Substitutions in a nanobody directed at a cro/C1-type helix-turn-helix protein

The target was an HTH cro/C1-type domain-containing protein from Hyphomicrobiales. Its site combined a hydrophobic N-terminal helix, a charged helix further along the chain, and neighboring loops. All structures and binding effects described here were computed, and none was measured.

Target sequence: MDSGLFLCFFNEMFPSGRILKAARVGMGLNPDEVAEEAGISRASLSRLEAGSLSVSVKVADSVRKVLENYGVRFLTGDGAVGPSIRFPVDYQG

Starting nanobody: QVQLVESGGGLVQAGDSLRLSCAASGLTRPLEASGWFRQAPGREREFVASIISTGRIFYGTDSVKGRFAISRDNAKNTMYLQMNSLKPEDTAVYYCAALQYDDDDELPEYWGQGTQVTVSS

The predicted pose of the binder on its target:
């Protein structure tokens, strides 16, 4: 019972590492560049993007902030849809 | 070991404000996250608000967002919940909680004992 109530809510409200990777790839961003801008090692970014749960909240949020600065928005799911990535208005693909 | 102590609860009238405090002690490293939950009689404990080590803030529902504000004073290891425009449905025991990594890279939860907030009409 160590996966308690607080951690459960936090995990539901924060995008997973795989969702963060999907956003980075979708934006065409170089992983070395994102790691540098987030102030983390490339290895830490790789662990995060692989879905590792041992990556700290600070590392995950630092990457999220970099992607948000590029205009990405992360939307939580609801009863009808799962979590979503919204790309900036000028996104061409 | 991390210990959390809530204060600031009480009996107030609808429309009033209260500020809850959560003092943390026994920290061996910075908290990864801290936040507030509440539990009304006969109901499950519900998420109210949290703040993580980077300063990012989360709120549980739209009815709380805009009325409640979470903040932190790192020098005092104290987290606050400012509750404005209180309604009788905000009546509950309010708990503070925190997450801190331990030496085994697990993320145990710590909880306070709770403080009662009662809002009368």
């Amino acid at each position: 019972m160590d996966s308690g109530l607080f951690l459960c809510f936090f995990n539901e409200m924060f995008p997973s590492g795989r969702i963060l990777k999907a956003a980075r790839v979708g934006m065409g961003l170089n992983p070395d560049e994102v790691a540098e801008e987030a102030g983390i090692s490339r290895a830490s970014l790789s662990r995060l993007e692989a879905g590792s749960l041992s990556v700290s909240v600070k590392v995950a949020d630092s990457v999220r902030k970099v992607l948000e600065n590029y205009g990405v928005r992360f939307l939580t799911g609801d009863g009808a849809v799962g979590p979503s990535i919204r790309f900036p208005v000028d996104y061409q693909g | 070991q991390v210990q959390l102590v809530e204060s600031g609860g009480g009996l107030v009238q609808a429309g009033d404000s209260l500020r809850l405090s959560c003092a943390a002690s026994g920290l061996t490293r910075p908290l990864e996250a801290s936040g507030w939950f509440r539990q009304a009689p006969g109901r499950e404990r519900e998420f109210v608000a949290s703040i993580i080590s980077t300063g990012r803030i989360f709120y549980g529902t739209d009815s709380v967002k805009g009325r409640f504000a979470i903040s932190r004073d790192n020098a005092k290891n104290t987290m606050y919940l400012q509750m404005n425009s209180l309604k009788p449905e905000d009546t509950a025991v309010y708990y503070c909680a925190a997450l801190q990594y331990d030496d085994d890279d697990e993320l145990p939860e710590y909880w306070g004992q709770g403080t009662q907030v009662t809002v009368s009409s």

Residues were numbered sequentially along each chain, without an antibody numbering scheme. Each step modified the best nanobody so far, termed the reference, and was compared with it.

In step 1, our calculations indicated that I52N with E109W strongly disfavored complex formation, leaving no reliable pose. In CDR2, I52 had packed against target F10, V57 and D61. In CDR3, E109 had hydrogen-bonded to the target backbone from G4 to L7. A carboxylate suits the exposed amides at the start of a helix, a role tryptophan probably could not fill.

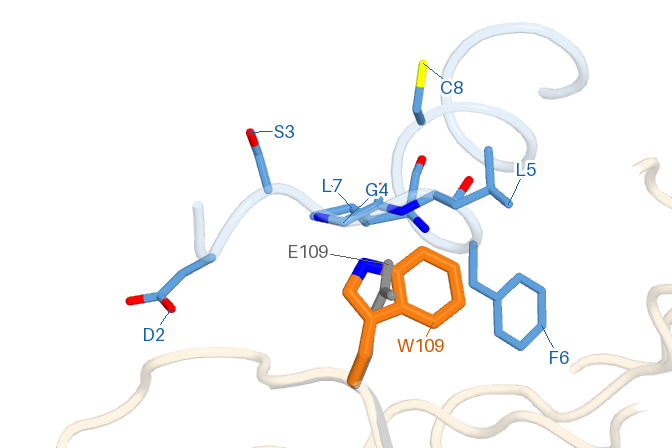
E109W on the reference pose near target G4 to L7, with old side chains gray, new ones orange and target residues blue. Each close-up shows one of several predicted models, with close polar atoms joined by dashes; the text goes by what most predictions agree on, which may be fewer bonds.

With F58L and L99W applied in step 2, binding was presumably much reduced, and the complex could not be modelled confidently. F58 in CDR2 had rested on target M13 and F14, and L99 in CDR3 on target F6 and L7. Tryptophan may have crowded a patch that leucine already fitted.

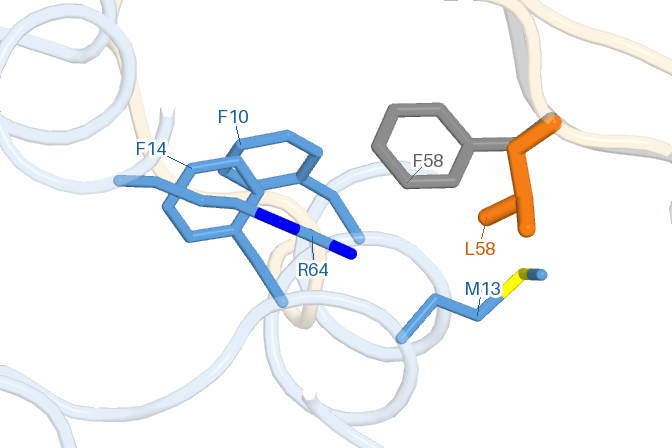
F58L on the reference pose, with target F10, M13 and F14.

Step 3, G35M with T54Q, gave much weaker computed binding and no dependable placement. G35 in CDR1 had only grazed target F6, perhaps with little room for a side chain. T54 in CDR2 had packed against target K58 and D61, hydrogen-bonding to D61 and making a backbone hydrogen bond with K65. Glutamine's longer reach may have upset that geometry.

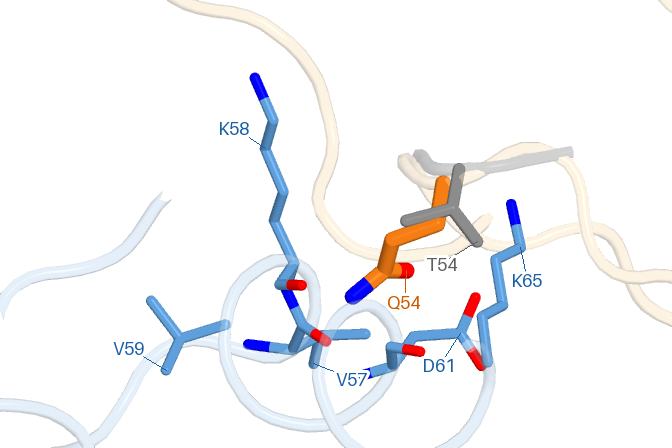
T54Q on the reference pose, with target K58, D61 and K65.

In step 4, calculations indicated that R56W with F58Y disfavored complex formation. R56 in CDR2 had formed salt bridges with target D61 and E68, despite lying near the like-charged R64. In a shifted pose, W56 packed on target E68, G71 and R73 and bonded to the E68 backbone, while Y58 kept M13, lost F14 and hydrogen-bonded to E68. Binder E32 left target V57 for a salt bridge with K65, close to the repelling D61. The new contacts apparently did not repay the losses.

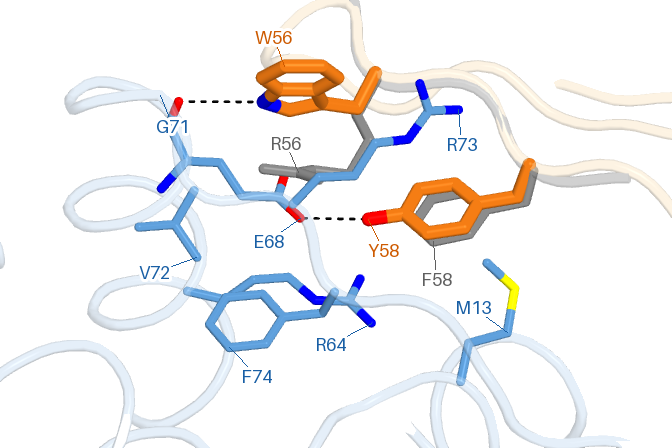
R56W and F58Y near target M13, E68 and R73, with the old binder laid onto the new pose.

With R56I and P108Y applied in step 5, binding was presumably far weaker, and the pose was unresolved. Isoleucine could not reproduce arginine's salt bridges. P108 in CDR3 had made no consistent target contact, although proline may have helped shape the loop.

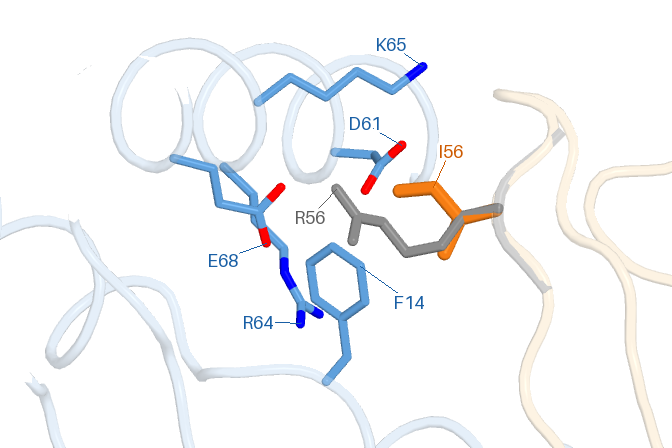
R56I on the reference pose, with target D61, R64 and E68.

For A33G with I52T in step 6, computed binding fell sharply, with no trustworthy complex. A33 in CDR1 had packed on target F6, and I52 on the adjacent F10. Both substitutions removed nonpolar surface, probably leaving these rings poorly covered.

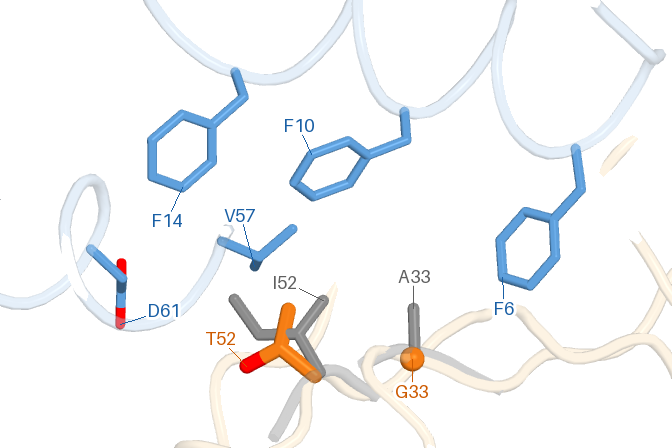
I52T and A33G on the reference pose, with target F6, F10 and V57.

In step 7, calculations indicated that E32V with T54Y strongly disfavored association, and no pose was credible. E32 in CDR1 had packed against target V57 and hydrogen-bonded to its backbone, a bond unavailable to a valine side chain. Tyrosine may also have been too large for threonine's place beside target D61.

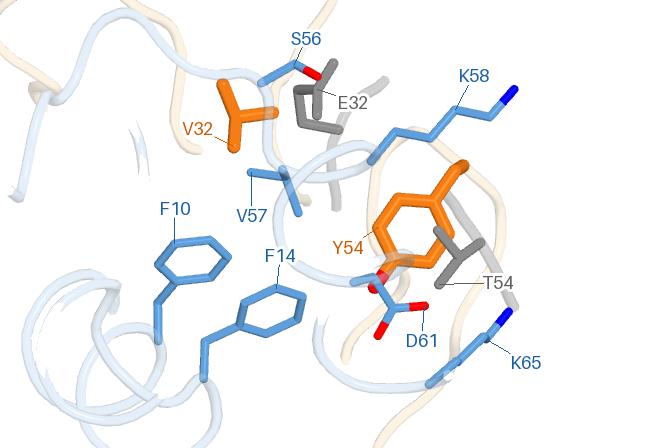
T54Y and E32V, with target V57, K58 and D61.

With R56L and L107Y applied in step 8, binding was presumably reduced. L56 packed on target F14 but gave up both salt bridges. In CDR3, L107 had scarcely reached target L7, whereas Y107 packed on L7 and V57 and hydrogen-bonded to the V55 and V57 backbone. Binder Y101 also gained a bond to the target S54 backbone. The lost charge pairing may have outweighed these additions.

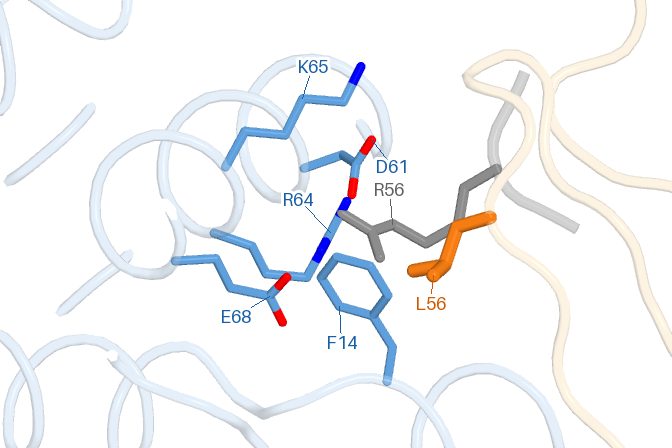
R56L, with target F14, D61 and E68.

Step 9, G35L with S53G, gave much weaker computed binding and an uncertain orientation. G35 and the CDR2 residue S53 had only brushed target F6 and K58, respectively, so lost contacts explained little. Like methionine, leucine may have been too bulky at position 35.

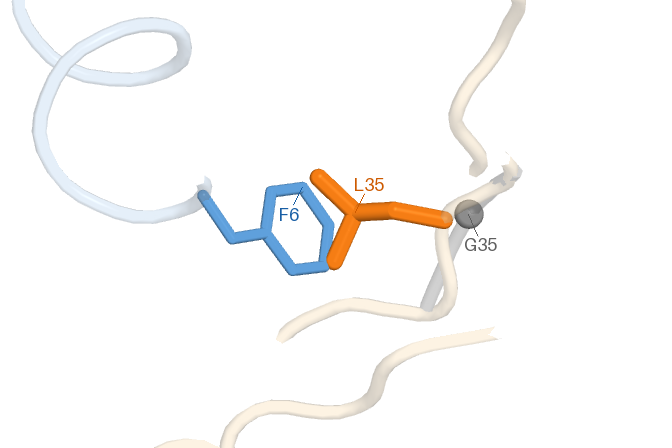
G35L on the reference pose, with target F6.

In step 10, calculations indicated that I52G with Y59A strongly disfavored complex formation, without a reliable model. Glycine removed the side chain that had covered target F10 and V57, probably leaving a gap. Y59 in CDR2 had made only marginal contact with target M13.

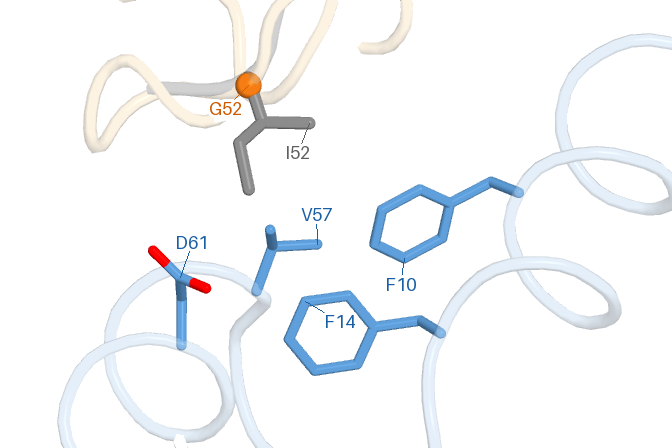
I52G on the reference pose, with target F10, V57 and D61.

With E32I and E109W applied in step 11, binding was presumably greatly reduced, and the nanobody could not be placed with confidence. Both glutamates had bonded to target backbone, at V57 and at G4 to L7. Hydrophobic replacements would likely have left those groups without partners.

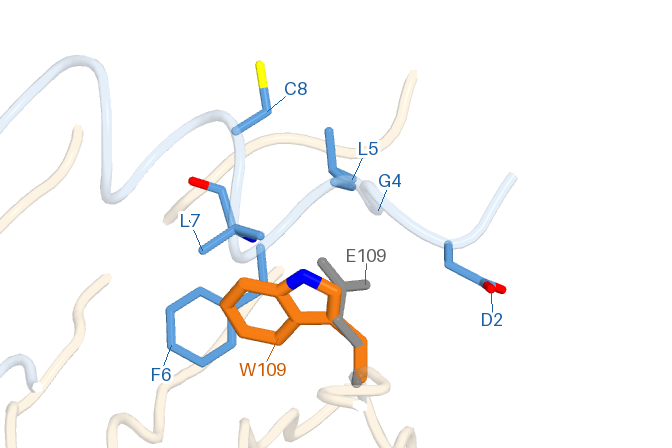
E109W on the reference pose, with target G4, L5, F6 and L7.

For S50I with R56L in step 12, computed binding was far weaker and the pose indeterminate. S50 in CDR2 had sat against target F6. R56L had still allowed a pose in step 8, which suggested crowding by isoleucine, although the accompanying substitutions differed.

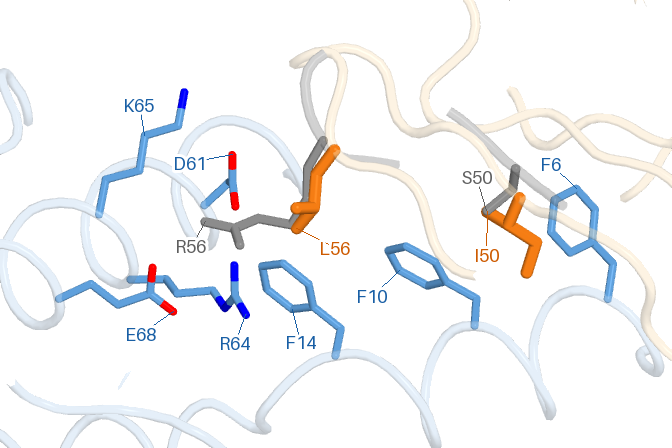
R56L and S50I, with target F6, F10, D61 and E68.

In step 13, calculations indicated that I52Y with F58V strongly disfavored association, yielding no convincing complex. Tyrosine may have overfilled the space between target F10 and V57, while valine offered less surface than phenylalanine to target M13 and F14.

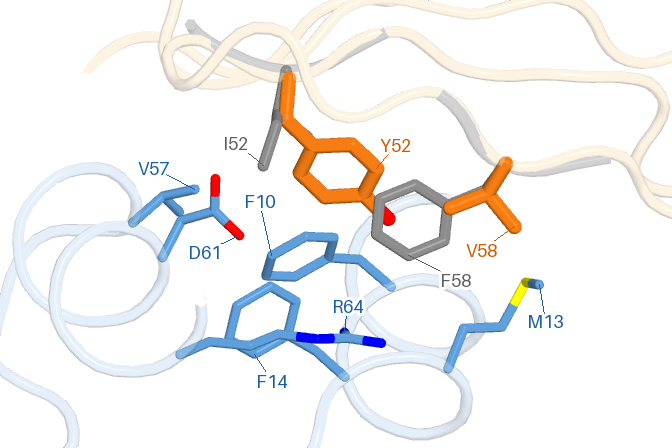
I52Y and F58V on the reference pose, with target F10, M13, F14 and V57.

With R56N and A97W applied in step 14, binding was presumably much reduced, and no pose could be trusted. Asparagine lacked the length and charge to bridge target D61 and E68. A97 in CDR3 had lain directly against target F6, where an indole ring probably could not fit.

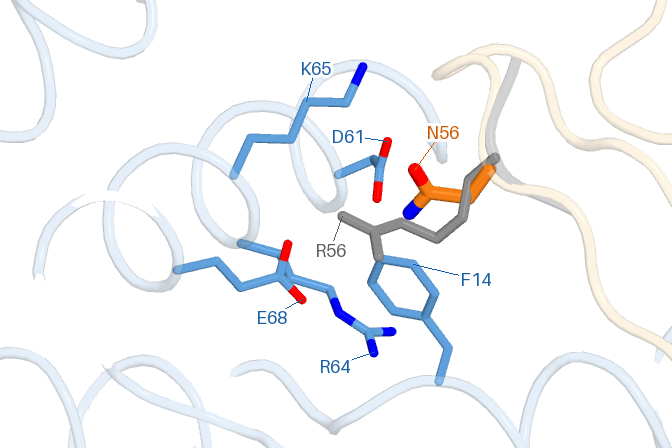
R56N on the reference pose, with target D61, R64 and E68.

Step 15, S50W with T54D, gave much weaker computed binding and no well-defined arrangement. Tryptophan may have clashed with target F6, which serine had touched. Aspartate replaced the hydroxyl bonded to target D61 with a charge likely to repel it.

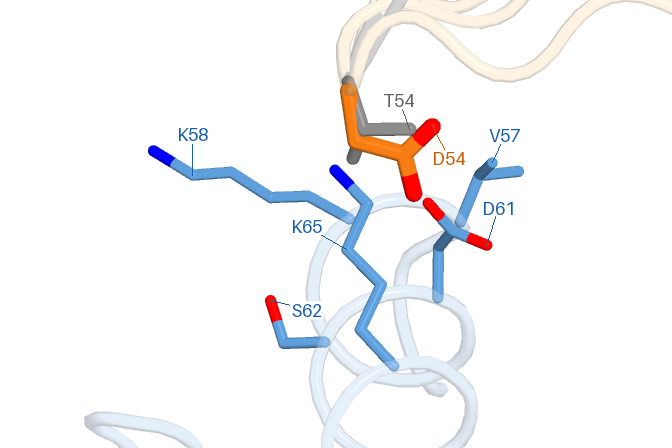
T54D on the reference pose, with target K58, D61 and K65.

In step 16, calculations indicated that A33L with I52L favored complex formation. L33 kept alanine's contact with target F6 and extended to F10. L52 retained target F10, V57 and D61 and added F14. Fuller aliphatic coverage of the phenylalanines plausibly explained the gain, although the two contributions were not separated. This variant replaced the starting nanobody as the reference.

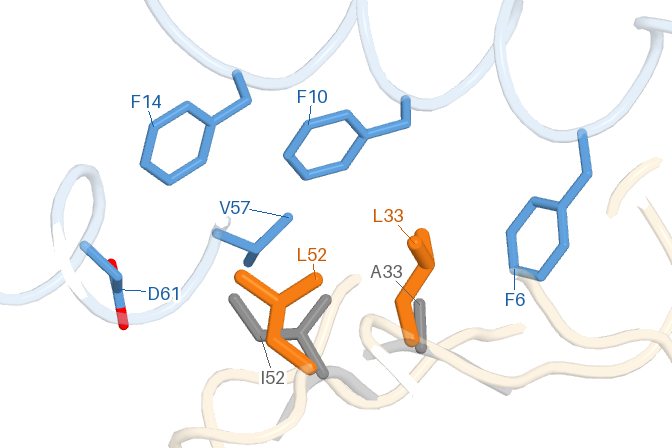
I52L and A33L, with target F6, F10, F14 and V57.

With R56Q and L107K applied in step 17, binding was presumably much reduced. Q56 hydrogen-bonded to target R64 but lost the salt bridges to D61 and E68. K107 only skimmed target L7, L53, V55 and V57, bringing a charge near nonpolar side chains with little apparent compensation. The step 16 design remained the reference.

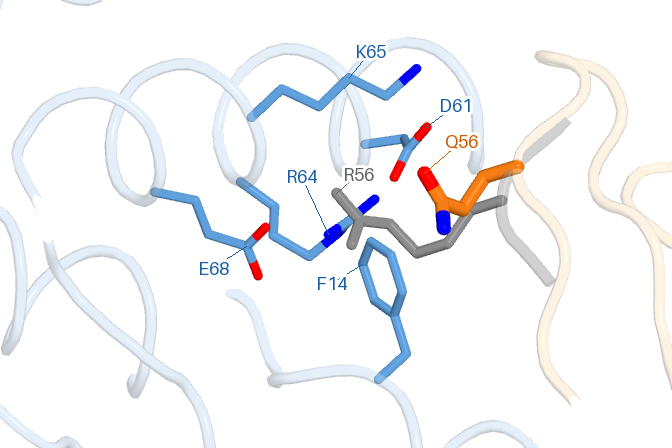
R56Q, with target D61, R64 and E68.

Step 18, L52I with L107F, gave tighter computed binding. The restored I52 touched the same target residues as leucine, including F14. F107 turned a marginal contact into packing on target L7, S54 and S56. Binder E32 gained contacts with target S56 and the K58 backbone, and Y101 bonded to the target S54 backbone, while framework R45 lost a salt bridge to target D2. The ring may have seated CDR3 more closely, though its effect was not isolated. Both substitutions were kept.

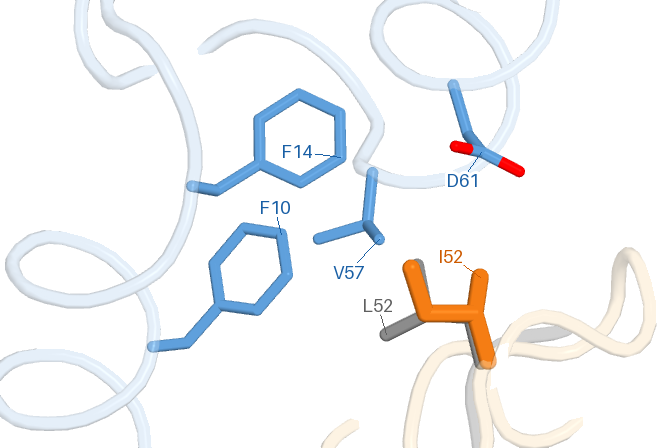
L52I, with target F10, F14, V57 and D61.

The step 18 design was the best overall. It differed from the start only by A33L and L107F, and was predicted to bind far better, through a confidently modelled interface.

Final nanobody: QVQLVESGGGLVQAGDSLRLSCAASGLTRPLELSGWFRQAPGREREFVASIISTGRIFYGTDSVKGRFAISRDNAKNTMYLQMNSLKPEDTAVYYCAALQYDDDDEFPEYWGQGTQVTVSS

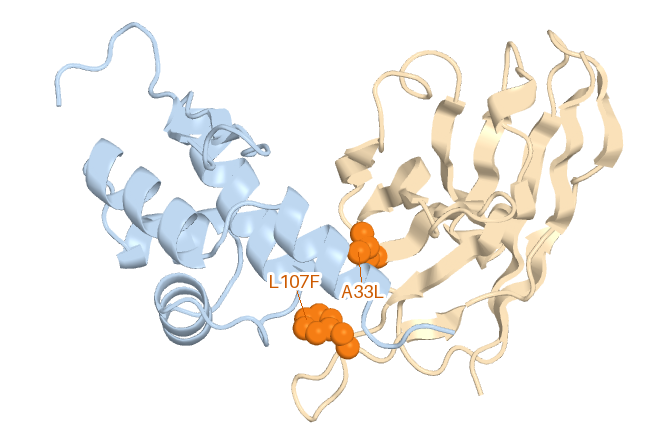
The final complex, with the target pale blue, the binder pale orange and side chains that differ from the start as orange spheres.

The predictions favored close nonpolar coverage of the target's N-terminal helix. This came from binder leucines at 33 and 99, isoleucine or leucine at 52, and phenylalanines at 58 and 107, supported by framework F37, F47 and W111. Around that core, they favored keeping binder E109 and E32 against the target backbone, T54 beside target D61, and R56 paired with target D61 and E68.

The predictions argued against bulk at binder positions 35, 50 and 97 near target F6, against tiny, polar or aromatic residues at 52, and against losing the charges at 32, 56 and 109. Because substitutions were always tested in pairs, these preferences for individual positions remained inferences.